The target was the Gp18 protein of Clostridium perfringens.

Target sequence: MKKEELPIPQSRSEEYLNAIATGDLSNLPNAPLSRIEKYLAYIAENINVTKEVKRVELTLSGGFKVSVKRVGDQVYINAFNAATNGQLSGNGSLPKWALPKEKLGCSISASGANFNGVLTITPNGYIYYYVAIATNEVGVYSGNLVYTVN

Starting minibinder sequence: HNLTDKEVTRKLRSMRKEFRKQKVSPEEQHRLVMEFAKKEGLEKLIKKMYPGVSEEEAVDIFAEHMVDMFSAYNKGADRGEEVDFEFDFDKNAN

Predicted starting complex, target first:
Amino acid sequence: MKKEELPIPQSRSEEYLNAIATGDLSNLPNAPLSRIEKYLAYIAENINVTKEVKRVELTLSGGFKVSVKRVGDQVYINAFNAATNGQLSGNGSLPKWALPKEKLGCSISASGANFNGVLTITPNGYIYYYVAIATNEVGVYSGNLVYTVN
Amino acid sequence: HNLTDKEVTRKLRSMRKEFRKQKVSPEEQHRLVMEFAKKEGLEKLIKKMYPGVSEEEAVDIFAEHMVDMFSAYNKGADRGEEVDFEFDFDKNAN
């Protein structure tokens, strides 16, 4: 069933149910008035919090790009073919919504080479990488982290 | 500090080769690289690579980096590759 095939809401309860089903809270009634509406409003608010996606692309020093995505309490940090401008290391800052509870890291690897690096994040929002390529050539690296905040 | 980037590179290359020959553990390599950085007064240069942490933490990260770099080039050498690294503080300043 497609979203457009949903019936037009004909009651306050159906307005809450439609908002839950579509993820669109913009047309909800003012305050919930009944016991059922209160449960539905709570569900709608909590479902949308877990469905909300926050996303940013960071450019770390040296030109190294990572994407940061949060879905609910899970954060995904991805470096895909991330370049360095010949630098062996770089850093940046995480958004406040992506702070880990502890220092975490992952391996990053260059396509077609045996050289590796490390991408690290810290609870105070510092993100940094280093790579083992010791030449002036631009390296392209991939790696990812998945972790829970809260 | 007292060393040029060429001199630092030469000493680090020498350390890699000696550590490989004597099969020094990664943990001991890390300690010896930290000692080298402190002995040669490299802390402020290394801090520029990792400005978001303390000077002591930056040296620790540098040692981690060098141990991993040594491991990577050792694997190449095990395959008969003769390429070695060159280190340049100016290119790694952030």
């Amino acid at each position: 069933m497609k979203k457009e095939e949903l019936p037009i809401p004909q009651s306050r309860s159906e307005e809450y149910l439609n908002a839950i089903a579509t993820g669109d809270l913009s047309n909800l009634p003012n305050a919930p008035l009944s016991r059922i509406e209160k449960y539905l409003a709570y569900i709608a608010e909590n479902i949308n919090v877990t469905k909300e996606v926050k996303r940013v692309e960071l450019t770390l020093s040296g030109g190294f790009k990572v994407s940061v995505k949060r879905v609910g309490d899970q954060v995904y940090i991805n470096a895909f073919n991330a370049a360095t401008n010949g630098q062996l290391s770089g850093n940046g800052s995480l958004p406040k919504w992506a702070l880990p509870k502890e220092k975490l890291g992952c391996s990053i690897s260059a396509s077609g080479a045996n050289f590796n690096g490390v991408l690290t994040i810290t609870p105070n929002g510092y993100i940094y990488y280093y790579v083992a390529i010791a030449t002036n050539e631009v390296g392209v690296y991939s790696g990812n982290l998945v972790y829970t905040v809260n | 500090h007292n060393l040029t980037d060429k001199e630092v590179t030469r000493k680090l290359r020498s350390m890699r080769k000696e550590f490989r020959k004597q099969k020094v553990s990664p943990e001991e390599q890390h300690r010896l690289v930290m000692e080298f950085a402190k002995k040669e007064g490299l802390e402020k240069l290394i801090k520029k690579m990792y400005p978001g942490v303390s000077e002591e933490e930056a040296v620790d990260i540098f040692a981690e980096h060098m141990v991993d770099m040594f491991s990577a080039y050792n694997k190449g050498a095990d395959r008969g590759e003769e390429v070695d690294f060159e280190f340049d503080f100016d290119k790694n300043a952030n």

All structures and outcomes here were computed, and none rests on an experimental measurement.

## Round 1

Val53→Leu + Asn94→Asp was strongly disfavored by the calculation relative to the starting design, the initial parent sequence. In the binder's loops, Val53 had rested against target Tyr126, and Asn94 had hydrogen-bonded to target Ser61 and Gln87. The variant could not be placed reliably, leaving the effects of added bulk and added charge unresolved.

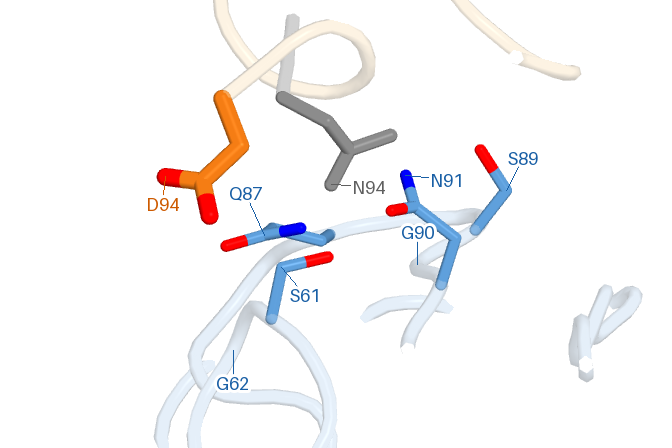
Asn94→Asp near target Ser61 and Gln87, with the old side chain gray, the new one orange and target residues blue. Here and below, any dashes link polar atoms that lie close in one sampled model; the text follows the consensus of the predictions, so the two can differ.

## Round 2

Pro51→Asn + Asn92→Trp was computed to be highly unfavorable. Loop residue Pro51 had contacted target Asn91, while binder Asn92 had hydrogen-bonded to the backbone of target Leu88 and Ser89. Tryptophan may have been too large to stand in for that small amide, but no dependable complex emerged to show this.

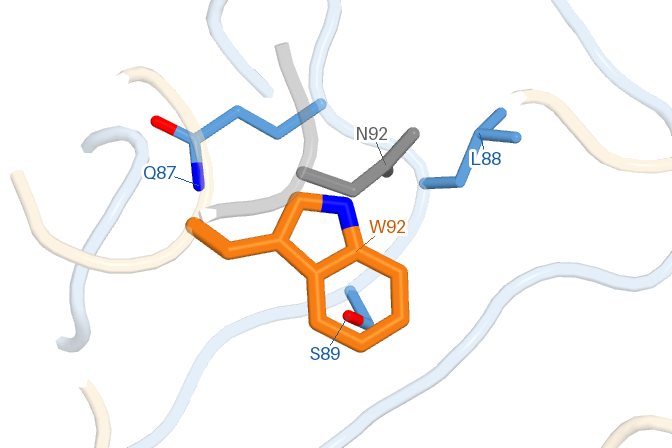
Asn92→Trp beside target Gln87, Leu88 and Ser89.

## Round 3

The calculation heavily disfavored Tyr50→Leu + Arg79→Asn. Loop residue Tyr50 had lain against target Ser89 and Tyr128, whereas Arg79, on binder helix 4, only grazed target Asn114. Losing the aromatic ring seemed the likelier cause, although the variant's placement was uncertain.

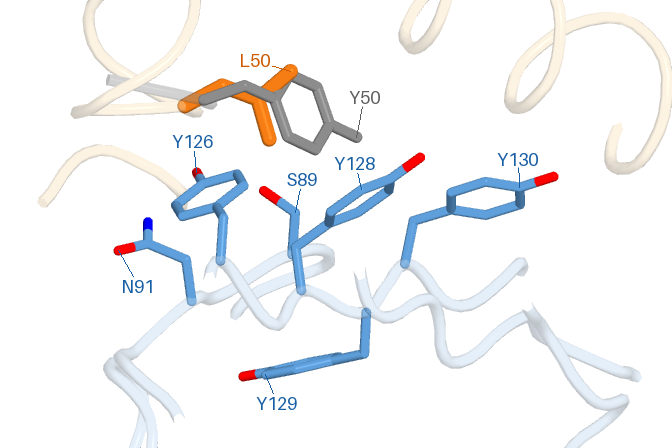
Tyr50→Leu, overlaid on the parent's pose, near target Ser89 and Tyr128.

## Round 4

His65→Met + Lys91→Ile was also computed to be very unfavorable, with no trustworthy binding geometry. From helix 4, His65 had touched target Leu88 and Tyr130 and hydrogen-bonded to the Val131 backbone, a bond methionine would be unlikely to replace. Binder loop residue Lys91 had only brushed target Gln87.

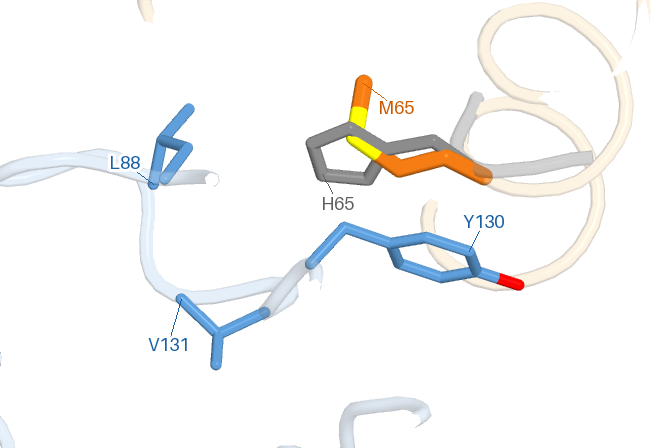
His65→Met, overlaid on the parent's pose, near target Leu88, Tyr130 and Val131.

## Round 5

Gly52→Gln + Lys91→Ile was sharply disfavored. These binder loop residues had made only glancing contact with target Tyr126 and Gln87, respectively, and the variant had no reliable placement. The contacts did not explain the result, though the loop may have needed glycine's flexibility.

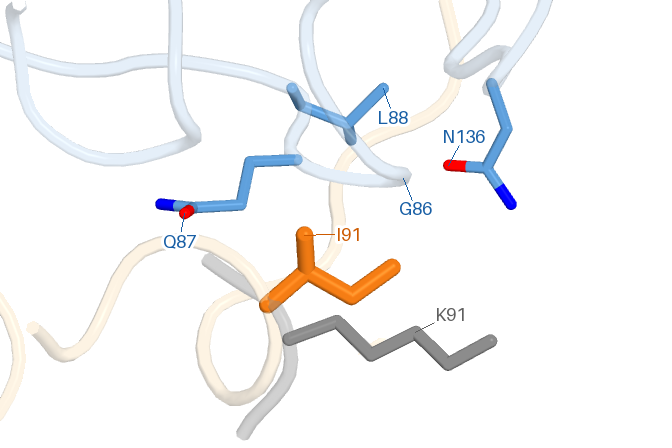
Lys91→Ile near target Gly86, Gln87 and Leu88.

## Round 6

Pro51→Lys + Ala72→Gln was strongly favored by the calculation and became the parent sequence. On helix 4, Ala72 had scarcely reached target Ala132. The longer glutamine lay against target Phe115, Asn116 and Ala132, and its amide hydrogen-bonded to the Asn116 backbone. Binder position 51 traded contact with target Asn91 for a backbone hydrogen bond to Tyr126.

Binder Tyr50 and Ile61 also gained contacts with target Tyr126, while some others disappeared, including the hydrogen bond from binder Asp68 to target Tyr130. Filling the space beside Phe115 plausibly helped, but neither replacement was tested alone.

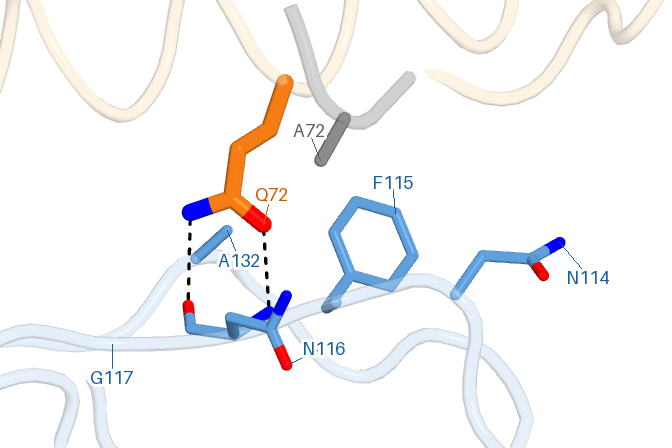
Ala72→Gln beside target Phe115, Asn116 and Ala132.

## Round 7

Lys51→Pro + Tyr73→Leu was computed to be unfavorable. Proline regained contact with target Asn91, but the backbone hydrogen bonds from binder positions 50 and 51 to target Tyr126 were lost. On helix 4, Leu73 touched target Phe115 and Ile133 but lacked the hydroxyl that had bonded to the Ile133 backbone. Either polar loss could have mattered.

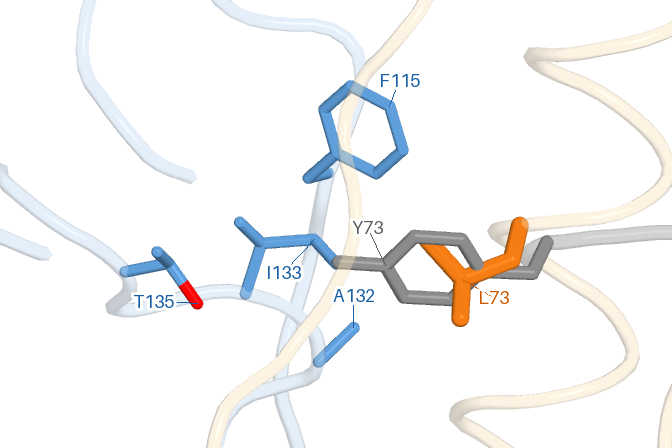
Tyr73→Leu near target Phe115, Ala132 and Ile133.

## Round 8

Arg79→His + Phe85→Leu was computed to be neutral, so the parent sequence stayed. Binder position 79 lost only its faint contact with target Asn114, and loop position 85 had no persistent target partner before or after.

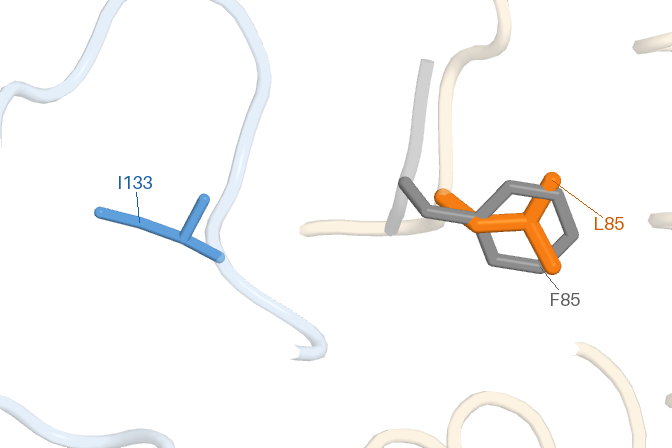
Phe85→Leu shown with target Ile133.

## Round 9

The calculation disfavored Gln72→Asn + Arg79→Ala. Binder Asn72 still touched target Ala132, but lost Phe115 and Asn116, including the backbone hydrogen bond. An amide one methylene shorter apparently could not span the gap. Binder Ala79 gave up only a marginal contact, though it may have contributed.

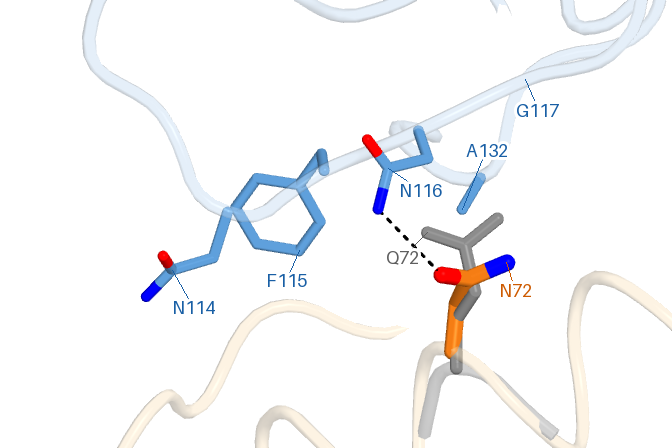
Gln72→Asn near target Phe115, Asn116 and Ala132.

## Round 10

Arg79→Met + Phe85→Trp left the prediction essentially unchanged and was not kept. Neither new side chain engaged the target consistently, and an added contact between binder Val83 and target Phe115 brought no evident benefit.

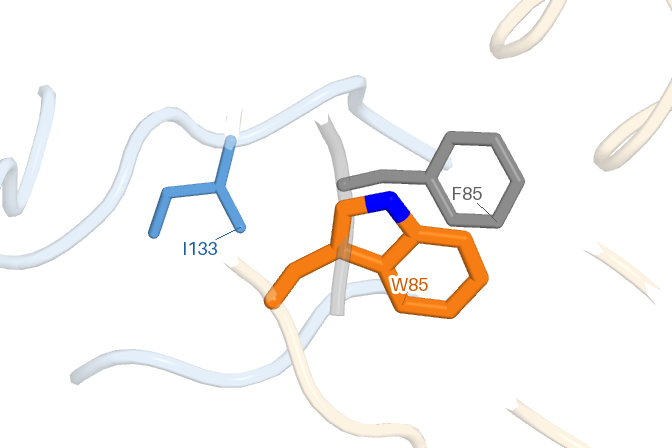
Phe85→Trp shown with target Ile133.

## Round 11

Asp68→Phe + Gly76→Ala was computed to be favorable, and both helix 4 replacements entered the parent sequence. Asp68 had touched only target Tyr130, whereas the phenyl ring spread across target Asn116, Gly117, Val118, Tyr130 and Val131. Ala76 reached target Phe115, which glycine had not. Meanwhile, hydrogen bonds from binder Tyr50 and Lys51 shifted from target Tyr126 to Ser89 and Asn91, respectively.

The largely nonpolar strand surface probably suited a ring better than a carboxylate, and alanine may also have steadied the helix. Their separate contributions remained unknown.

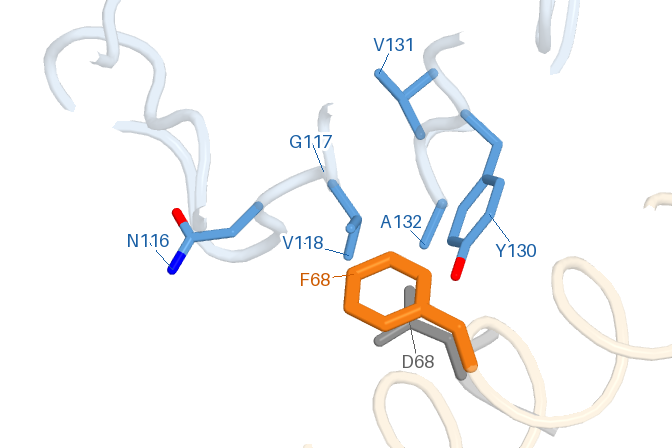
Asp68→Phe beside target Gly117, Val118, Tyr130 and Val131.

## Round 12

Glu64→Asp + Arg79→Ala was disfavored by a wide margin. On helix 4, Glu64 had formed a salt bridge with target Lys103 while contacting and hydrogen-bonding to Tyr128 and Tyr130. Aspartate kept the salt bridge but lost the Tyr130 hydrogen bond and the Tyr128 packing, suggesting that reach mattered as well as charge. The backbone bond from binder Glu86 to target Thr135 also vanished. Binder Ala79 had no lasting contact, but a cost from it could not be excluded.

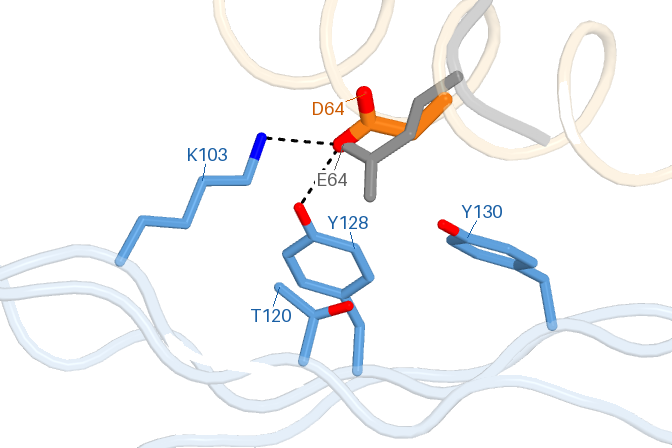
Glu64→Asp near target Lys103, Tyr128 and Tyr130.

## Round 13

The calculation was indifferent to Glu57→Ser + Asn94→Tyr, and the parent sequence stood. On helix 4, Ser57 stayed against target Tyr126 without glutamate's hydrogen bond. Binder Tyr94 merely skimmed target Ser61, to which asparagine had bonded. Neither bond appeared essential in this background.

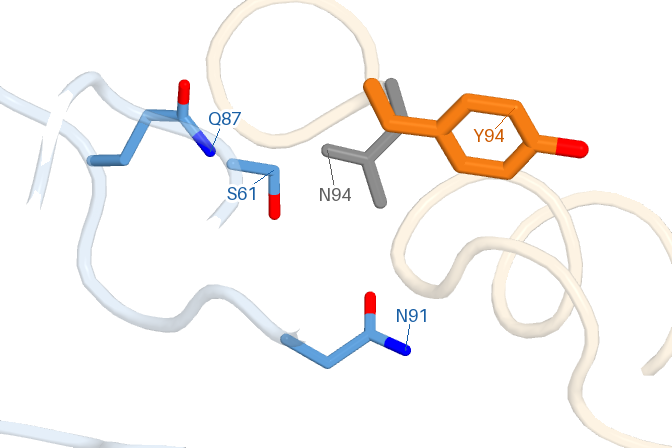
Asn94→Tyr near target Ser61, Gln87 and Asn91.

## Round 14

Lys51→Leu + Arg79→Tyr came out about even and was not carried forward. Binder Leu51 retained the hydrogen bond to target Asn91 and added contact with Ser61, while binder Tyr79 found no regular partner. Because position 51 bonded through its backbone, lysine's side chain was probably dispensable. Binder Glu86 and Asn94 lost hydrogen bonds without a clear net penalty.

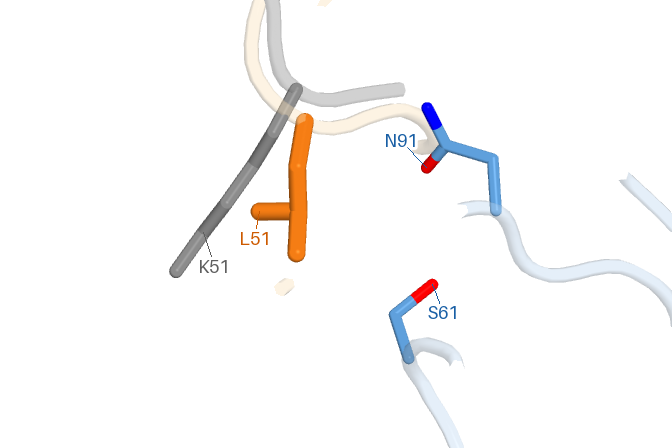
Lys51→Leu beside target Ser61 and Asn91.

## Round 15

The calculation favored Val53→Ile + Glu57→Asp + His65→Val, which became the parent sequence. The larger Ile53 kept target Tyr126 and also reached Asn91, while Asp57 preserved the hydrogen bond and packing with Tyr126. Val65 retained only target Tyr130, giving up Leu88 and the Val131 backbone bond.

Binder Met69 now touched target Leu88, binder Lys91 met target Gly86, and the hydrogen bond from binder Tyr73 moved from the backbone of target Ala132 to that of Ile133. Better nonpolar packing may have outweighed the losses, but no single replacement could be credited.

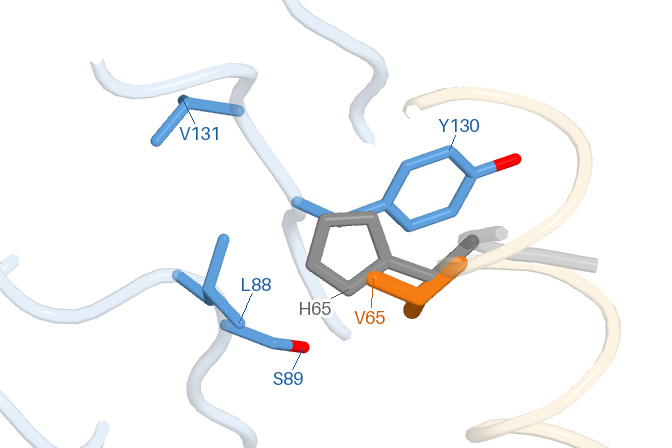
His65→Val near target Leu88, Tyr130 and Val131.

## Round 16

Asp57→Lys + Asn94→Tyr was computed to be strongly unfavorable. Lys57 touched target Tyr126 without hydrogen-bonding to it, and Tyr94 lost the bond to target Ser61. Similar losses had been tolerated with Ser57 and Tyr94 in round 13, so lysine's positive charge or length was the likelier problem, although the parent sequences differed.

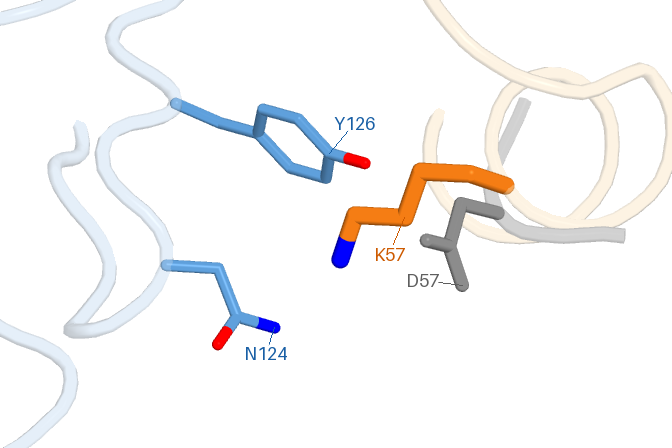
Asp57→Lys near target Asn124 and Tyr126.

## What the predictions favored

The best design came from round 15 and was strongly favored over the start. It carried Pro51→Lys + Val53→Ile + Glu57→Asp + His65→Val + Asp68→Phe + Ala72→Gln + Gly76→Ala.

Final sequence: HNLTDKEVTRKLRSMRKEFRKQKVSPEEQHRLVMEFAKKEGLEKLIKKMYKGISEEDAVDIFAEVMVFMFSQYNKAADRGEEVDFEFDFDKNAN

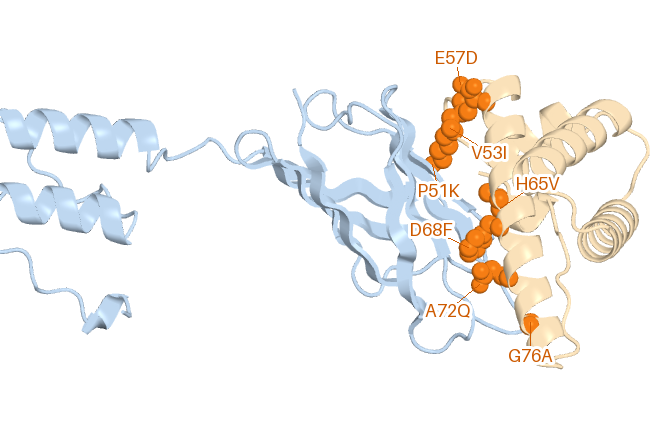
The final complex, with the target pale blue, the binder pale orange and side chains that differ from the start as orange spheres.

Binder helix 4 carried most of the predicted interface. The calculation favored designs with nonpolar Ile61, Val65 and Met69 and aromatic Phe68 over target Leu88, Val118, Tyr128 and Tyr130, plus Ala76 against target Phe115. Around these it favored polar groups with enough reach: binder Glu64 toward target Lys103, Tyr128 and Tyr130, Gln72 toward Phe115, and Tyr73 toward the Ile133 backbone.

In the binder loops, the preferred design had aromatic Tyr50 and branched Ile53 along target Ser89, Asn91 and Tyr126, with Phe87 and a small amide, Asn92, at target Leu88. Binder positions 79 and 85 tolerated several side chains.

Because replacements always came in combination, the cautions remained inferences. The predictions argued against shortening binder Glu64 or Gln72, exchanging Tyr50 or Tyr73 for leucine, enlarging Gly52 or Asn92, and placing lysine at position 57.